# Side-chain replacements in a nanobody against a Legionella DUF4286 protein

The target is a DUF4286 domain-containing protein from Legionella: MIVYEVNLEVNETIFKEYINWLKPHINELLAIEGFIKADLLFDRFNETKEVRKITVAYYLTDYAAYDNYVNNYAAKLREDALRRFNGQFNSSRRVLELEGTYSL

The starting binder is a nanobody: EVQLVESGGGLVQPGGSLRLSCAASGFTIESTYIIGWVRRAPGKGEELVARLAIHLGATYYADSVKGRFTISADISKNTAYLQMNSLRVEDTAVYYCARLWLLGRYDYYVDIWGQGTLVTVSS

Structure prediction before any mutation:
């Protein structure tokens, strides 16, 4: 299982609009083969008055599902965000392999 | 106000075809939402027949209809379609257009239901 993290820094002035766009955007990614679930996470302890910090953690079945996303869908989805919000957010990404889940 | 309005149901013989339409208002289907078709037959639970992520073109079909049904959209008319070919008696149901939210690997919920259109397949 793969965890694909998208880390976002979003200007406060557009944050409400960004979240209203982001939620349907997450739903759209979940329609792609090999996506399992996503967590929308707010980094409340590291935000500033001017900048909100959030993470979307996508869970995928394997690296092949991640490669399919990158090769066939990622550019279109990223272009949509840039068209709407260019200059108002920053993003960074990492791809992690899930080693284990620990719960009660 | 957001709405989904279905049309195109009716009585058809086995082996026949119908095209269902779903006109959206209050939102644009070319947005990042997912549109689907859910059917309910008497004494049966609900079945997700097909869904389309219009922006991406990603589709899903239930095994019971794969190869016979095709979901599509016409963005200029803000309308989704379900083309139903090679209809069988077991396809008899009320068909609902729906705006879907995927909750996980096997889960979804509907935030907007259409009124439903009856499809009857019989001799």
């Amino acid at each position: 299982m793969i965890v694909y993290e998208v880390n976002l820094e979003v200007n406060e002035t557009i944050f409400k609009e960004y979240i209203n766009w982001l939620k349907p955007h997450i739903n759209e990614l979940l329609a792609i083969e090999g996506f399992i679930k996503a967590d929308l996470l707010f980094d409340r302890f590291n935000e500033t008055k001017e900048v909100r910090k959030i993470t979307v953690a996508y869970y995928l079945t394997d690296y092949a599902a991640y490669d399919n996303y990158v090769n066939n869908y990622a550019a279109k989805l990223r272009e949509d965000a840039l068209r709407r919000f260019n200059g108002q957010f920053n993003s960074s990404r990492r791809v992690l392999e899930l080693e284990g889940t620990y719960s009660l | 106000e957001v709405q989904l309005v279905e049309s195109g149901g009716g009585l058809v013989q086995p082996g026949g075809s119908l095209r269902l339409s779903c006109a959206a208002s209050g939102f644009t289907i070319e947005s990042t939402y997912i549109i689907g078709w859910v059917r309910r037959a008497p004494g049966k639970g609900e079945e997700l027949v097909a869904r389309l992520a219009i922006h991406l073109g990603a589709t899903y079909y239930a095994d019971s209809v794969k190869g016979r049904f095709t979901i599509s959209a016409d963005i200029s008319k803000n309308t989704a379609y379900l083309q139903m070919n090679s209809l069988r008696v077991e396809d008899t149901a009320v068909y609902y257009c729906a705006r879907l939210w995927l909750l996980g690997r096997y889960d979804y919920y509907v935030d907007i239901w259409g009124q439903g259109t009856l499809v009857t397949v019989s001799s």

The site is mostly helical. Target Pro24, Asn27, Glu28, Leu30 and Ala31 form one stretch, and Tyr73, Lys76, Leu77 and Asp80 another, joined by Ile32 in a loop and Ile36 in a strand. All three of the nanobody's binding loops, CDR1 to CDR3, reach this surface.

Numbering is sequential along each chain, with no antibody scheme, and residues are the binder's unless assigned to the target. Each mutant is made from the best design so far, called the template, and compared with it. All structures and outcomes here are computed predictions, plausible but unverified by measurement.

## His55 to Arg

Problem: True or false: replacing His55 with Arg boosts affinity for the target.

Solution: True, predicted affinity goes up. In CDR2, histidine hydrogen-bonds to target Glu28 and rests against target Lys76 and Asp80. Arginine keeps a backbone hydrogen bond to that lysine and forms salt bridges with both acids. This charge pairing probably outweighs the contacts that Ile34 and Leu100 lose with target Asn27. Arg55 enters the template.

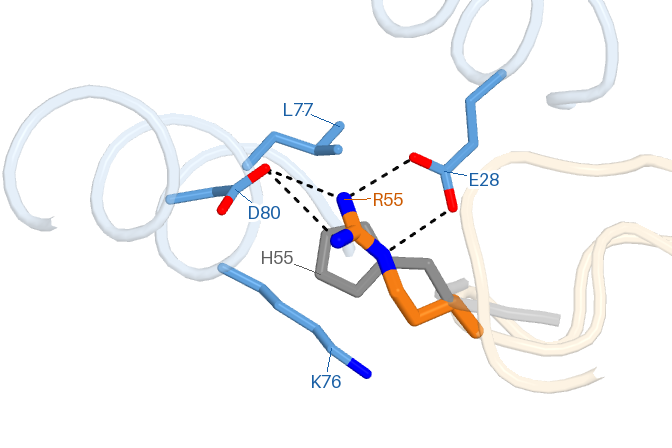
His55 to Arg, with the old side chain gray, the new one orange, and target Glu28, Lys76, Leu77 and Asp80 blue. In every panel, a dashed line is a polar contact in that particular model; only those that persist from model to model count as bonds in the text.

## Leu102 to Gln

Problem: Assuming the Leu102 to Gln mutant were built, would it beat the template?

Solution: Probably not; it is predicted to fall short. This CDR3 leucine lies against target Leu30 and Ala31. Glutamine retains the backbone hydrogen bond to target Asn27 but loses the alanine contact, while Trp101 leaves target Lys23. A polar amide seems a poor match for this nonpolar patch.

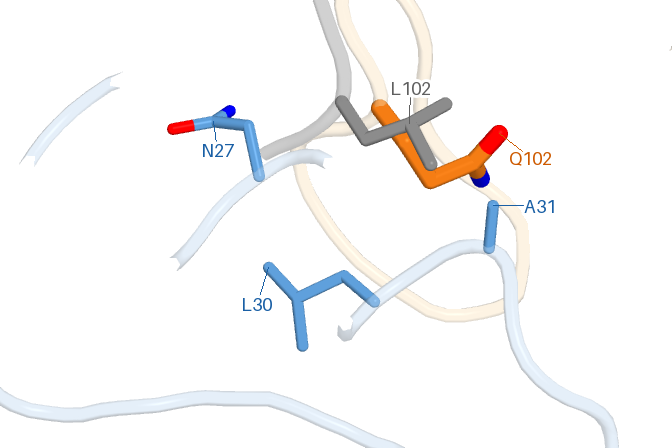
Leu102 to Gln beside target Asn27, Leu30 and Ala31.

## Thr32 to Ile, Leu102 to Gln, Gly104 to Ala

Problem: Predict how affinity shifts when Thr32 becomes Ile, Leu102 becomes Gln and Gly104 becomes Ala.

Solution: Downward; it likely drops sharply. In the template, Thr32 meets target Pro24 and Glu28, and Gly104 grazes target Leu30 and Ile36. The mutant cannot be placed reliably, so its contacts are unknown. Gln102 is already unfavorable alone, but the other replacements' shares cannot be separated.

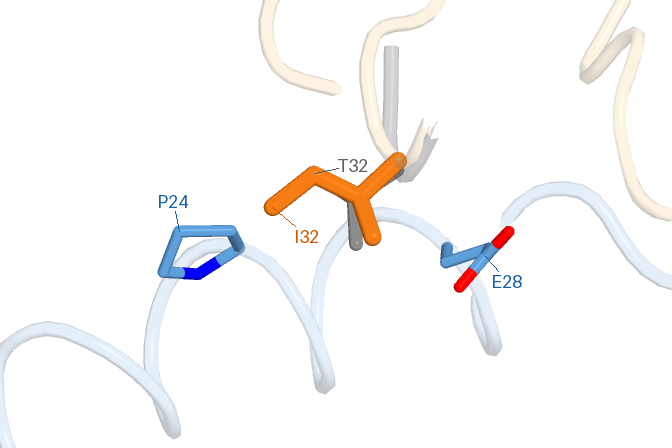
Thr32 to Ile beside target Pro24 and Glu28.

## Trp101 to Glu

Problem: If Trp101 to Glu were adopted, would it be worth keeping?

Solution: Not especially; predicted binding barely changes. The CDR3 tryptophan covers target Lys23, Pro24 and Asn27, whereas glutamate only brushes the asparagine. The contacts do not explain why that loss costs so little. Trp101 stays.

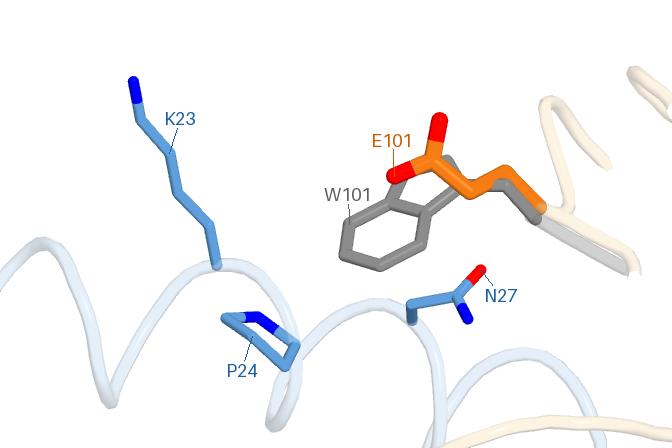
Trp101 to Glu beside target Lys23, Pro24 and Asn27.

## Glu30 to Lys

Problem: Is the Glu30 to Lys mutant worth pursuing?

Solution: Yes, it is predicted to bind better. Neither residue at this CDR1 position holds a lasting target contact. Elsewhere, Ile34 and Leu100 regain target Asn27, while packing is lost between Thr32 and target Pro24, Arg55 and target Glu28, and Ala58 and target Ile32. The benefit may come from longer-range electrostatics or a small change in seating. Lys30 joins the template.

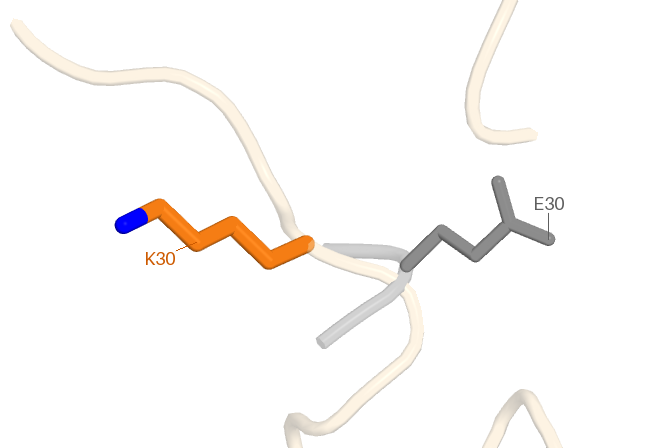
Glu30 to Lys, with the old binder overlaid on the new pose and no target residue near enough to draw.

## Ile34 to Thr

Problem: True or false: Ile34 to Thr raises affinity.

Solution: False; modelled affinity goes down. Isoleucine in CDR1 leans on target Asn27, while threonine makes no consistent contact. Leu100 also loses its backbone hydrogen bond to that asparagine, although Ala58 gains target Ala31. A nonpolar residue at 34 may help seat the neighboring loop.

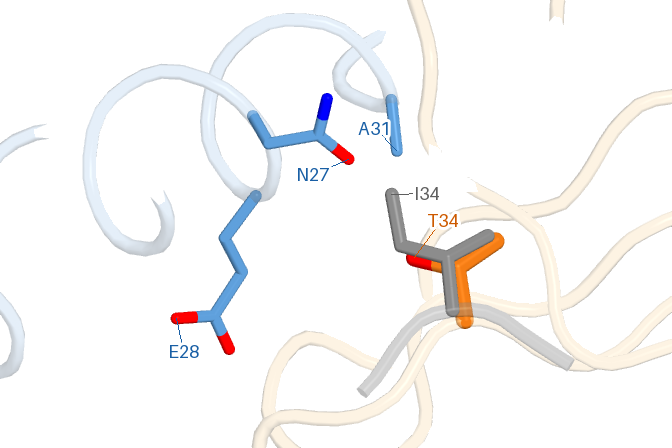
Ile34 to Thr beside target Asn27, Glu28 and Ala31.

## Arg55 to Gly

Problem: Would an Arg55 to Gly mutant outdo the template?

Solution: Probably not; it is expected to fall far short. Arginine bridges target Glu28 and Asp80 and lies against target Lys76. Glycine has no side chain to do either, and no trustworthy bound arrangement emerges. This suggests that the salt bridges anchor the interface.

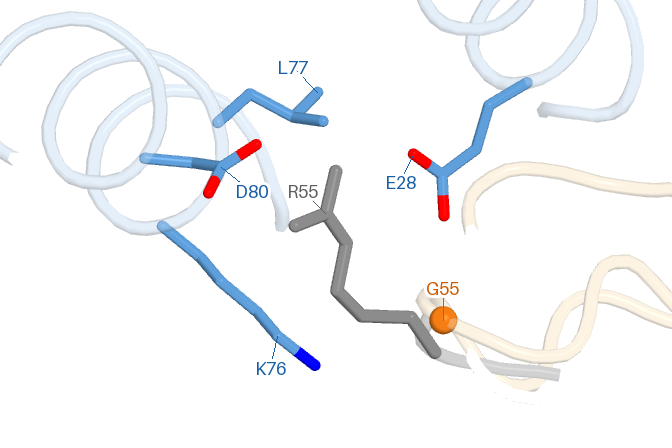
Arg55 to Gly beside target Glu28, Lys76, Leu77 and Asp80.

## Ala58 to Met

Problem: Predict the direction in which Ala58 to Met shifts affinity.

Solution: Downward; affinity likely drops. Alanine in CDR2 just skims target Ala31, Ile32 and Tyr73. Methionine presses against them, but Leu56 loses target Leu77. The long side chain may gain its contacts at its neighbor's expense.

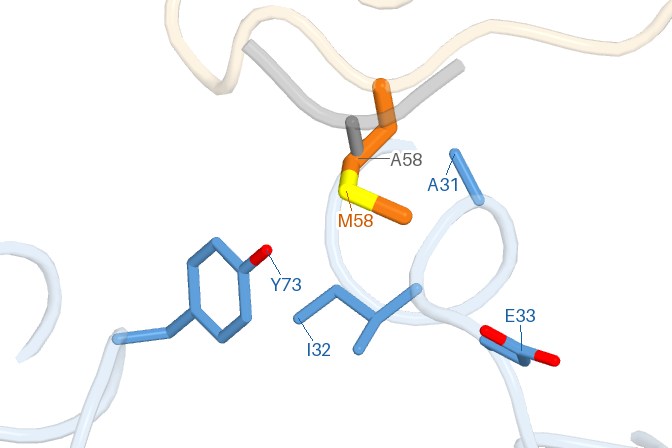
Ala58 to Met beside target Ala31, Ile32, Glu33 and Tyr73.

## Ile34 to Val, Leu56 to Val, Arg105 to Lys

Problem: If Ile34 to Val, Leu56 to Val and Arg105 to Lys were adopted together, would they be worth keeping?

Solution: No, predicted binding declines steeply. Val34 scarcely reaches target Asn27. Val56 keeps target Glu28, Tyr73 and Leu77 but loses target Ile32, and Lys105 lacks arginine's main-chain hydrogen bond with target Ile36. New packing by Thr32, Arg55 and Ala58 apparently fails to compensate, and no single replacement can be blamed.

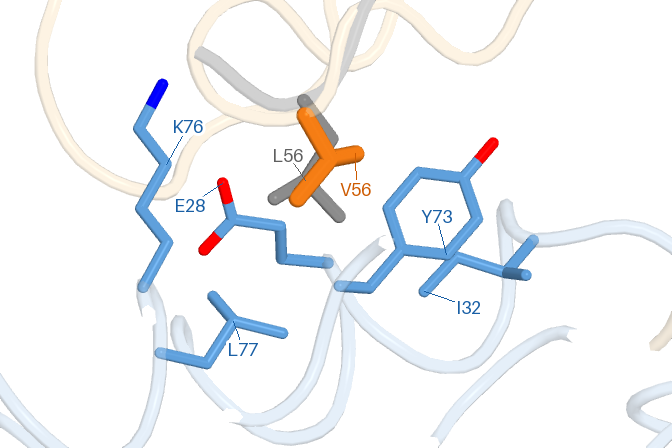
Leu56 to Val beside target Glu28, Ile32, Tyr73, Lys76 and Leu77.

## Tyr33 to Asp, Ile34 to Val, Asp107 to Arg

Problem: Is a mutant combining Tyr33 to Asp, Ile34 to Val and Asp107 to Arg worth pursuing?

Solution: Yes, its computed binding is better. Positions 33 in CDR1 and 107 in CDR3 have no persistent target contact before or after. Valine preserves isoleucine's contact with target Asn27, and Arg55 again settles against target Glu28. The contacts do not reveal which replacement helps, and all three enter the template.

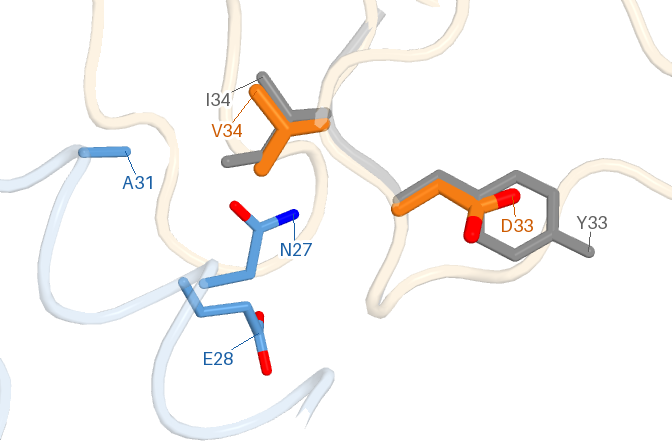
Ile34 to Val and Tyr33 to Asp, with target Asn27, Glu28 and Ala31.

## Arg105 to Lys

Problem: True or false: Arg105 to Lys alone boosts affinity.

Solution: False; predicted affinity stays level. Both residues join CDR3 to target Ile36 by a hydrogen bond between backbones, which needs no particular side chain. Lysine by itself thus seems an unlikely cause of the earlier triple mutant's decline, though the template differs. Arg105 stays.

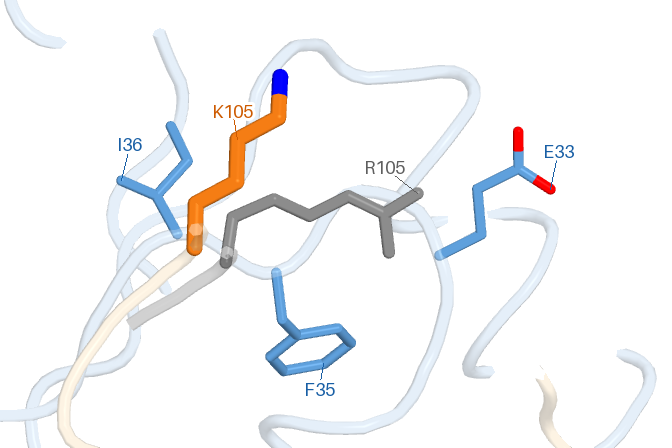
Arg105 to Lys beside target Glu33, Phe35 and Ile36.

## Leu103 to His

Problem: Assuming Leu103 became His, would the mutant beat the template?

Solution: Probably not; they are predicted to be even. This CDR3 leucine only grazes target Lys37, and histidine lightly touches target Ile36 and Lys37. The position appears too peripheral for the exchange to matter.

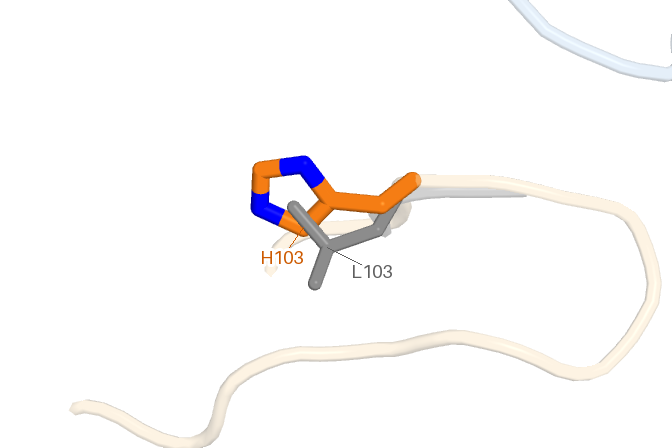
Leu103 to His, with no target residue close enough to show.

## Arg105 to Asn

Problem: Which way does Arg105 to Asn shift affinity?

Solution: Neither way; affinity is likely unchanged. Asparagine is shorter and neutral, yet keeps the backbone hydrogen bond with target Ile36. Positive charge here appears dispensable.

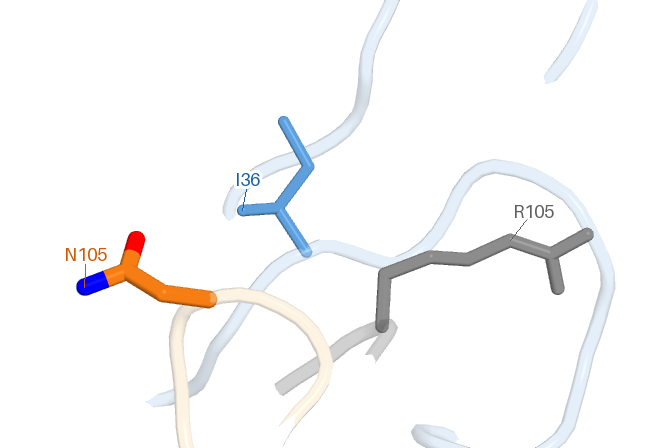
Arg105 to Asn beside target Ile36, with the old binder overlaid on the new pose.

## Leu56 to Phe, Leu100 to Gln, Arg105 to Leu

Problem: Would Leu56 to Phe, Leu100 to Gln and Arg105 to Leu be worth keeping as a set?

Solution: No, modelled binding declines greatly. Each new residue keeps its predecessor's contacts, but Arg51 in CDR2 loses a hydrogen bond to the backbone of target Ala31. A bulkier ring at 56 or a polar group at 100 might disturb the fit, though neither is tested alone.

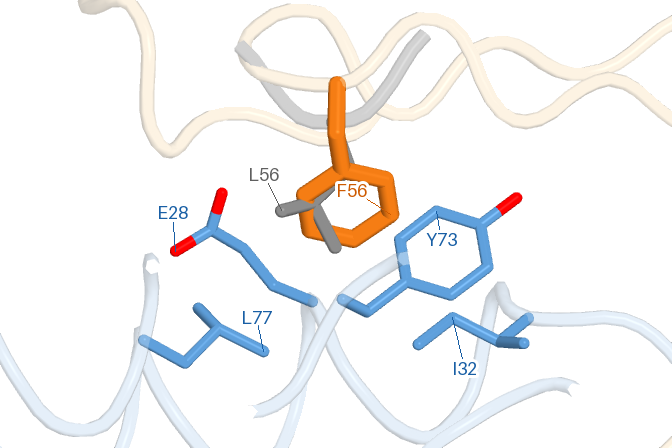
Leu56 to Phe beside target Glu28, Ile32, Tyr73 and Leu77.

## Leu100 to Tyr

Problem: Is the Leu100 to Tyr mutant worth pursuing?

Solution: No, it is predicted to bind far worse. Leucine's backbone hydrogen bond to target Asn27 gives way to a glancing contact. Arg51 also loses its bond to target Ala31, although Val34 now touches that alanine. The larger ring plausibly displaces CDR3: a side chain can matter even when the bond runs through the backbone.

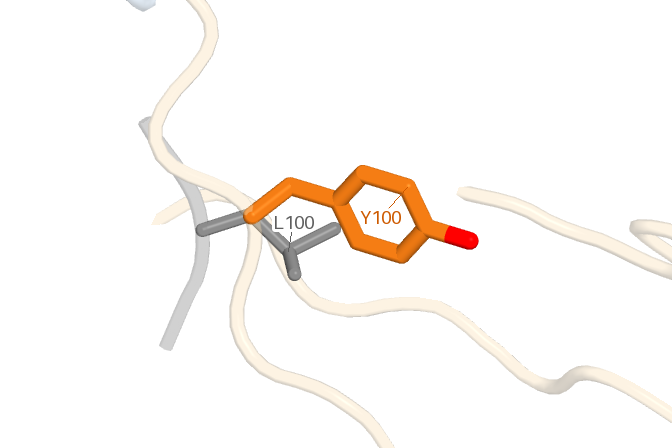
Leu100 to Tyr, with no target residue within drawing range.

## Arg105 to Met

Problem: True or false: Arg105 to Met increases affinity.

Solution: False; computed affinity holds steady. Methionine is long like arginine but nonpolar, and the main-chain link to target Ile36 persists. Again the side chain seems to contribute little.

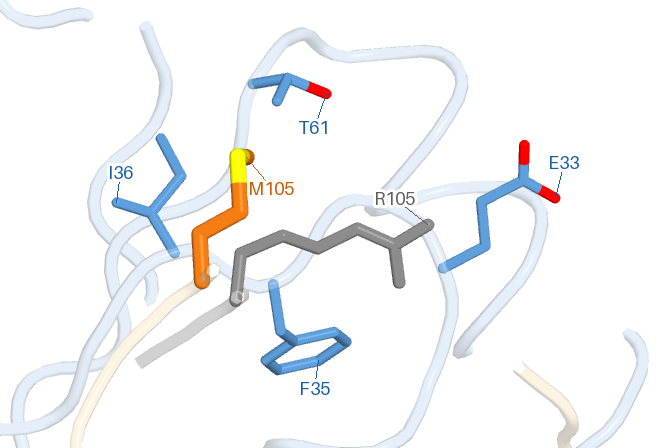
Arg105 to Met beside target Glu33, Phe35, Ile36 and Thr61.

## Trp101 to Val

Problem: If the Trp101 to Val mutant were built, would it surpass the template?

Solution: Probably not; its predicted binding is much weaker. Tryptophan here covers target Pro24 and Asn27. Valine hardly reaches the asparagine, and Arg51 loses its bond to target Ala31. Since glutamate is tolerated on an earlier template, losing the ring is not a full explanation. Valine's branching near the backbone, or the changed template, may matter.

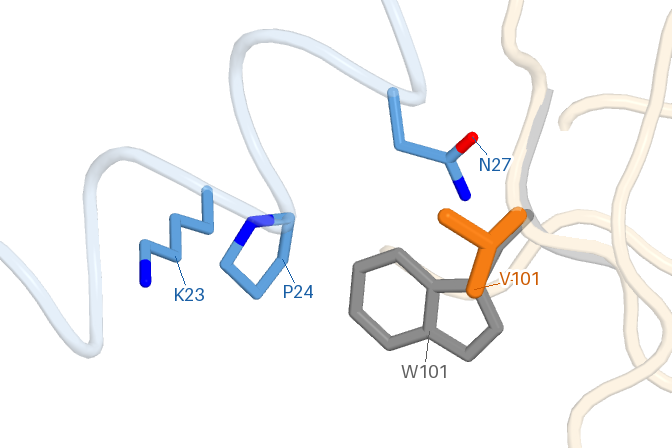
Trp101 to Val beside target Lys23, Pro24 and Asn27.

## Ala58 to Val

Problem: Predict how Ala58 to Val moves affinity.

Solution: In neither direction; it likely stays about the same. Alanine now rests on target Ile32, and valine adds target Ala31 and Tyr73, while Arg55 loses packing against target Glu28. As with methionine, added contact here comes with a loss nearby, which may cancel any benefit. Ala58 stays.

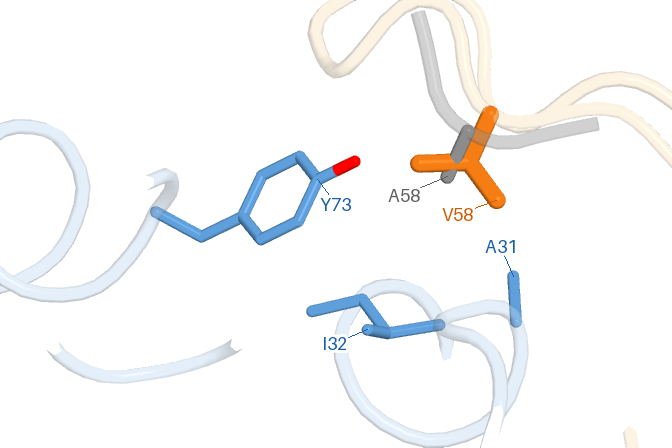
Ala58 to Val beside target Ala31, Ile32 and Tyr73.

## Arg105 to Ala

Problem: If Arg105 to Ala were adopted, would it earn its place?

Solution: Not especially; expected binding barely changes. Alanine loses the backbone hydrogen bond and only brushes target Ile36, so even that bond seems to add little. The template is unchanged.

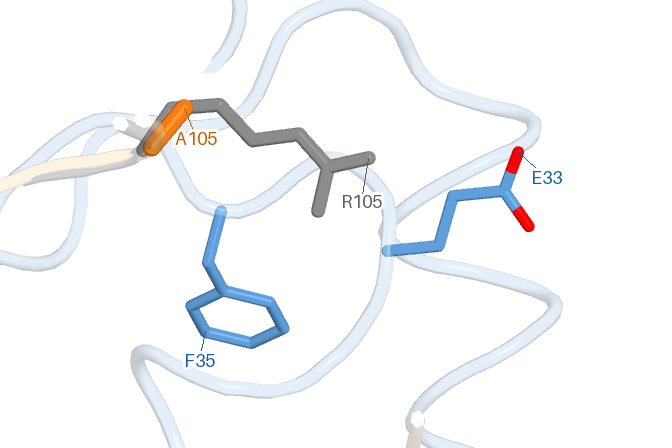
Arg105 to Ala beside target Glu33 and Phe35.

## What this target wants from a binder

The best design carries Glu30 to Lys, Tyr33 to Asp, Ile34 to Val, His55 to Arg and Asp107 to Arg, and is predicted to bind far better than the start.

Its sequence is: EVQLVESGGGLVQPGGSLRLSCAASGFTIKSTDVIGWVRRAPGKGEELVARLAIRLGATYYADSVKGRFTISADISKNTAYLQMNSLRVEDTAVYYCARLWLLGRYRYYVDIWGQGTLVTVSS

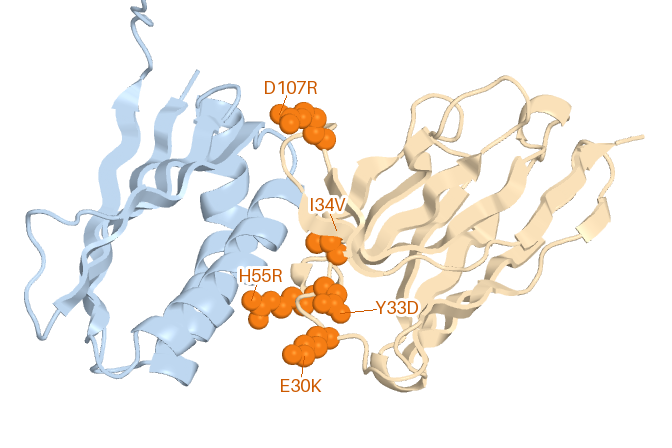
The final complex, with the target pale blue, the binder pale orange and side chains that differ from the start as orange spheres.

The predictions favor arginine at binder position 55, spanning target Glu28 and Asp80 despite the like charge of target Arg83 nearby. They also favor leucines at three places: 56, against target Glu28, Ile32, Tyr73 and Leu77; 102, over target Leu30 and Ala31; and 100, which like 102 makes a backbone hydrogen bond to target Asn27. The evidence for Leu56 comes only from combined replacements.

Around this core, they favor nonpolar isoleucine or valine at 34, a small residue at 58, and lysine over glutamate at 30. Tryptophan is the safest choice at 101. The bond from Arg51 to target Ala31 looks worth preserving, since its loss repeatedly accompanies large predicted declines. Position 105 accepts varied side chains, and 103 accepts histidine.

The predictions argue against glycine at 55, threonine at 34, glutamine at 102, methionine at 58, tyrosine at 100 and valine at 101. On this surface, extra contact appears to bring no gain when it unsettles the neighboring residues.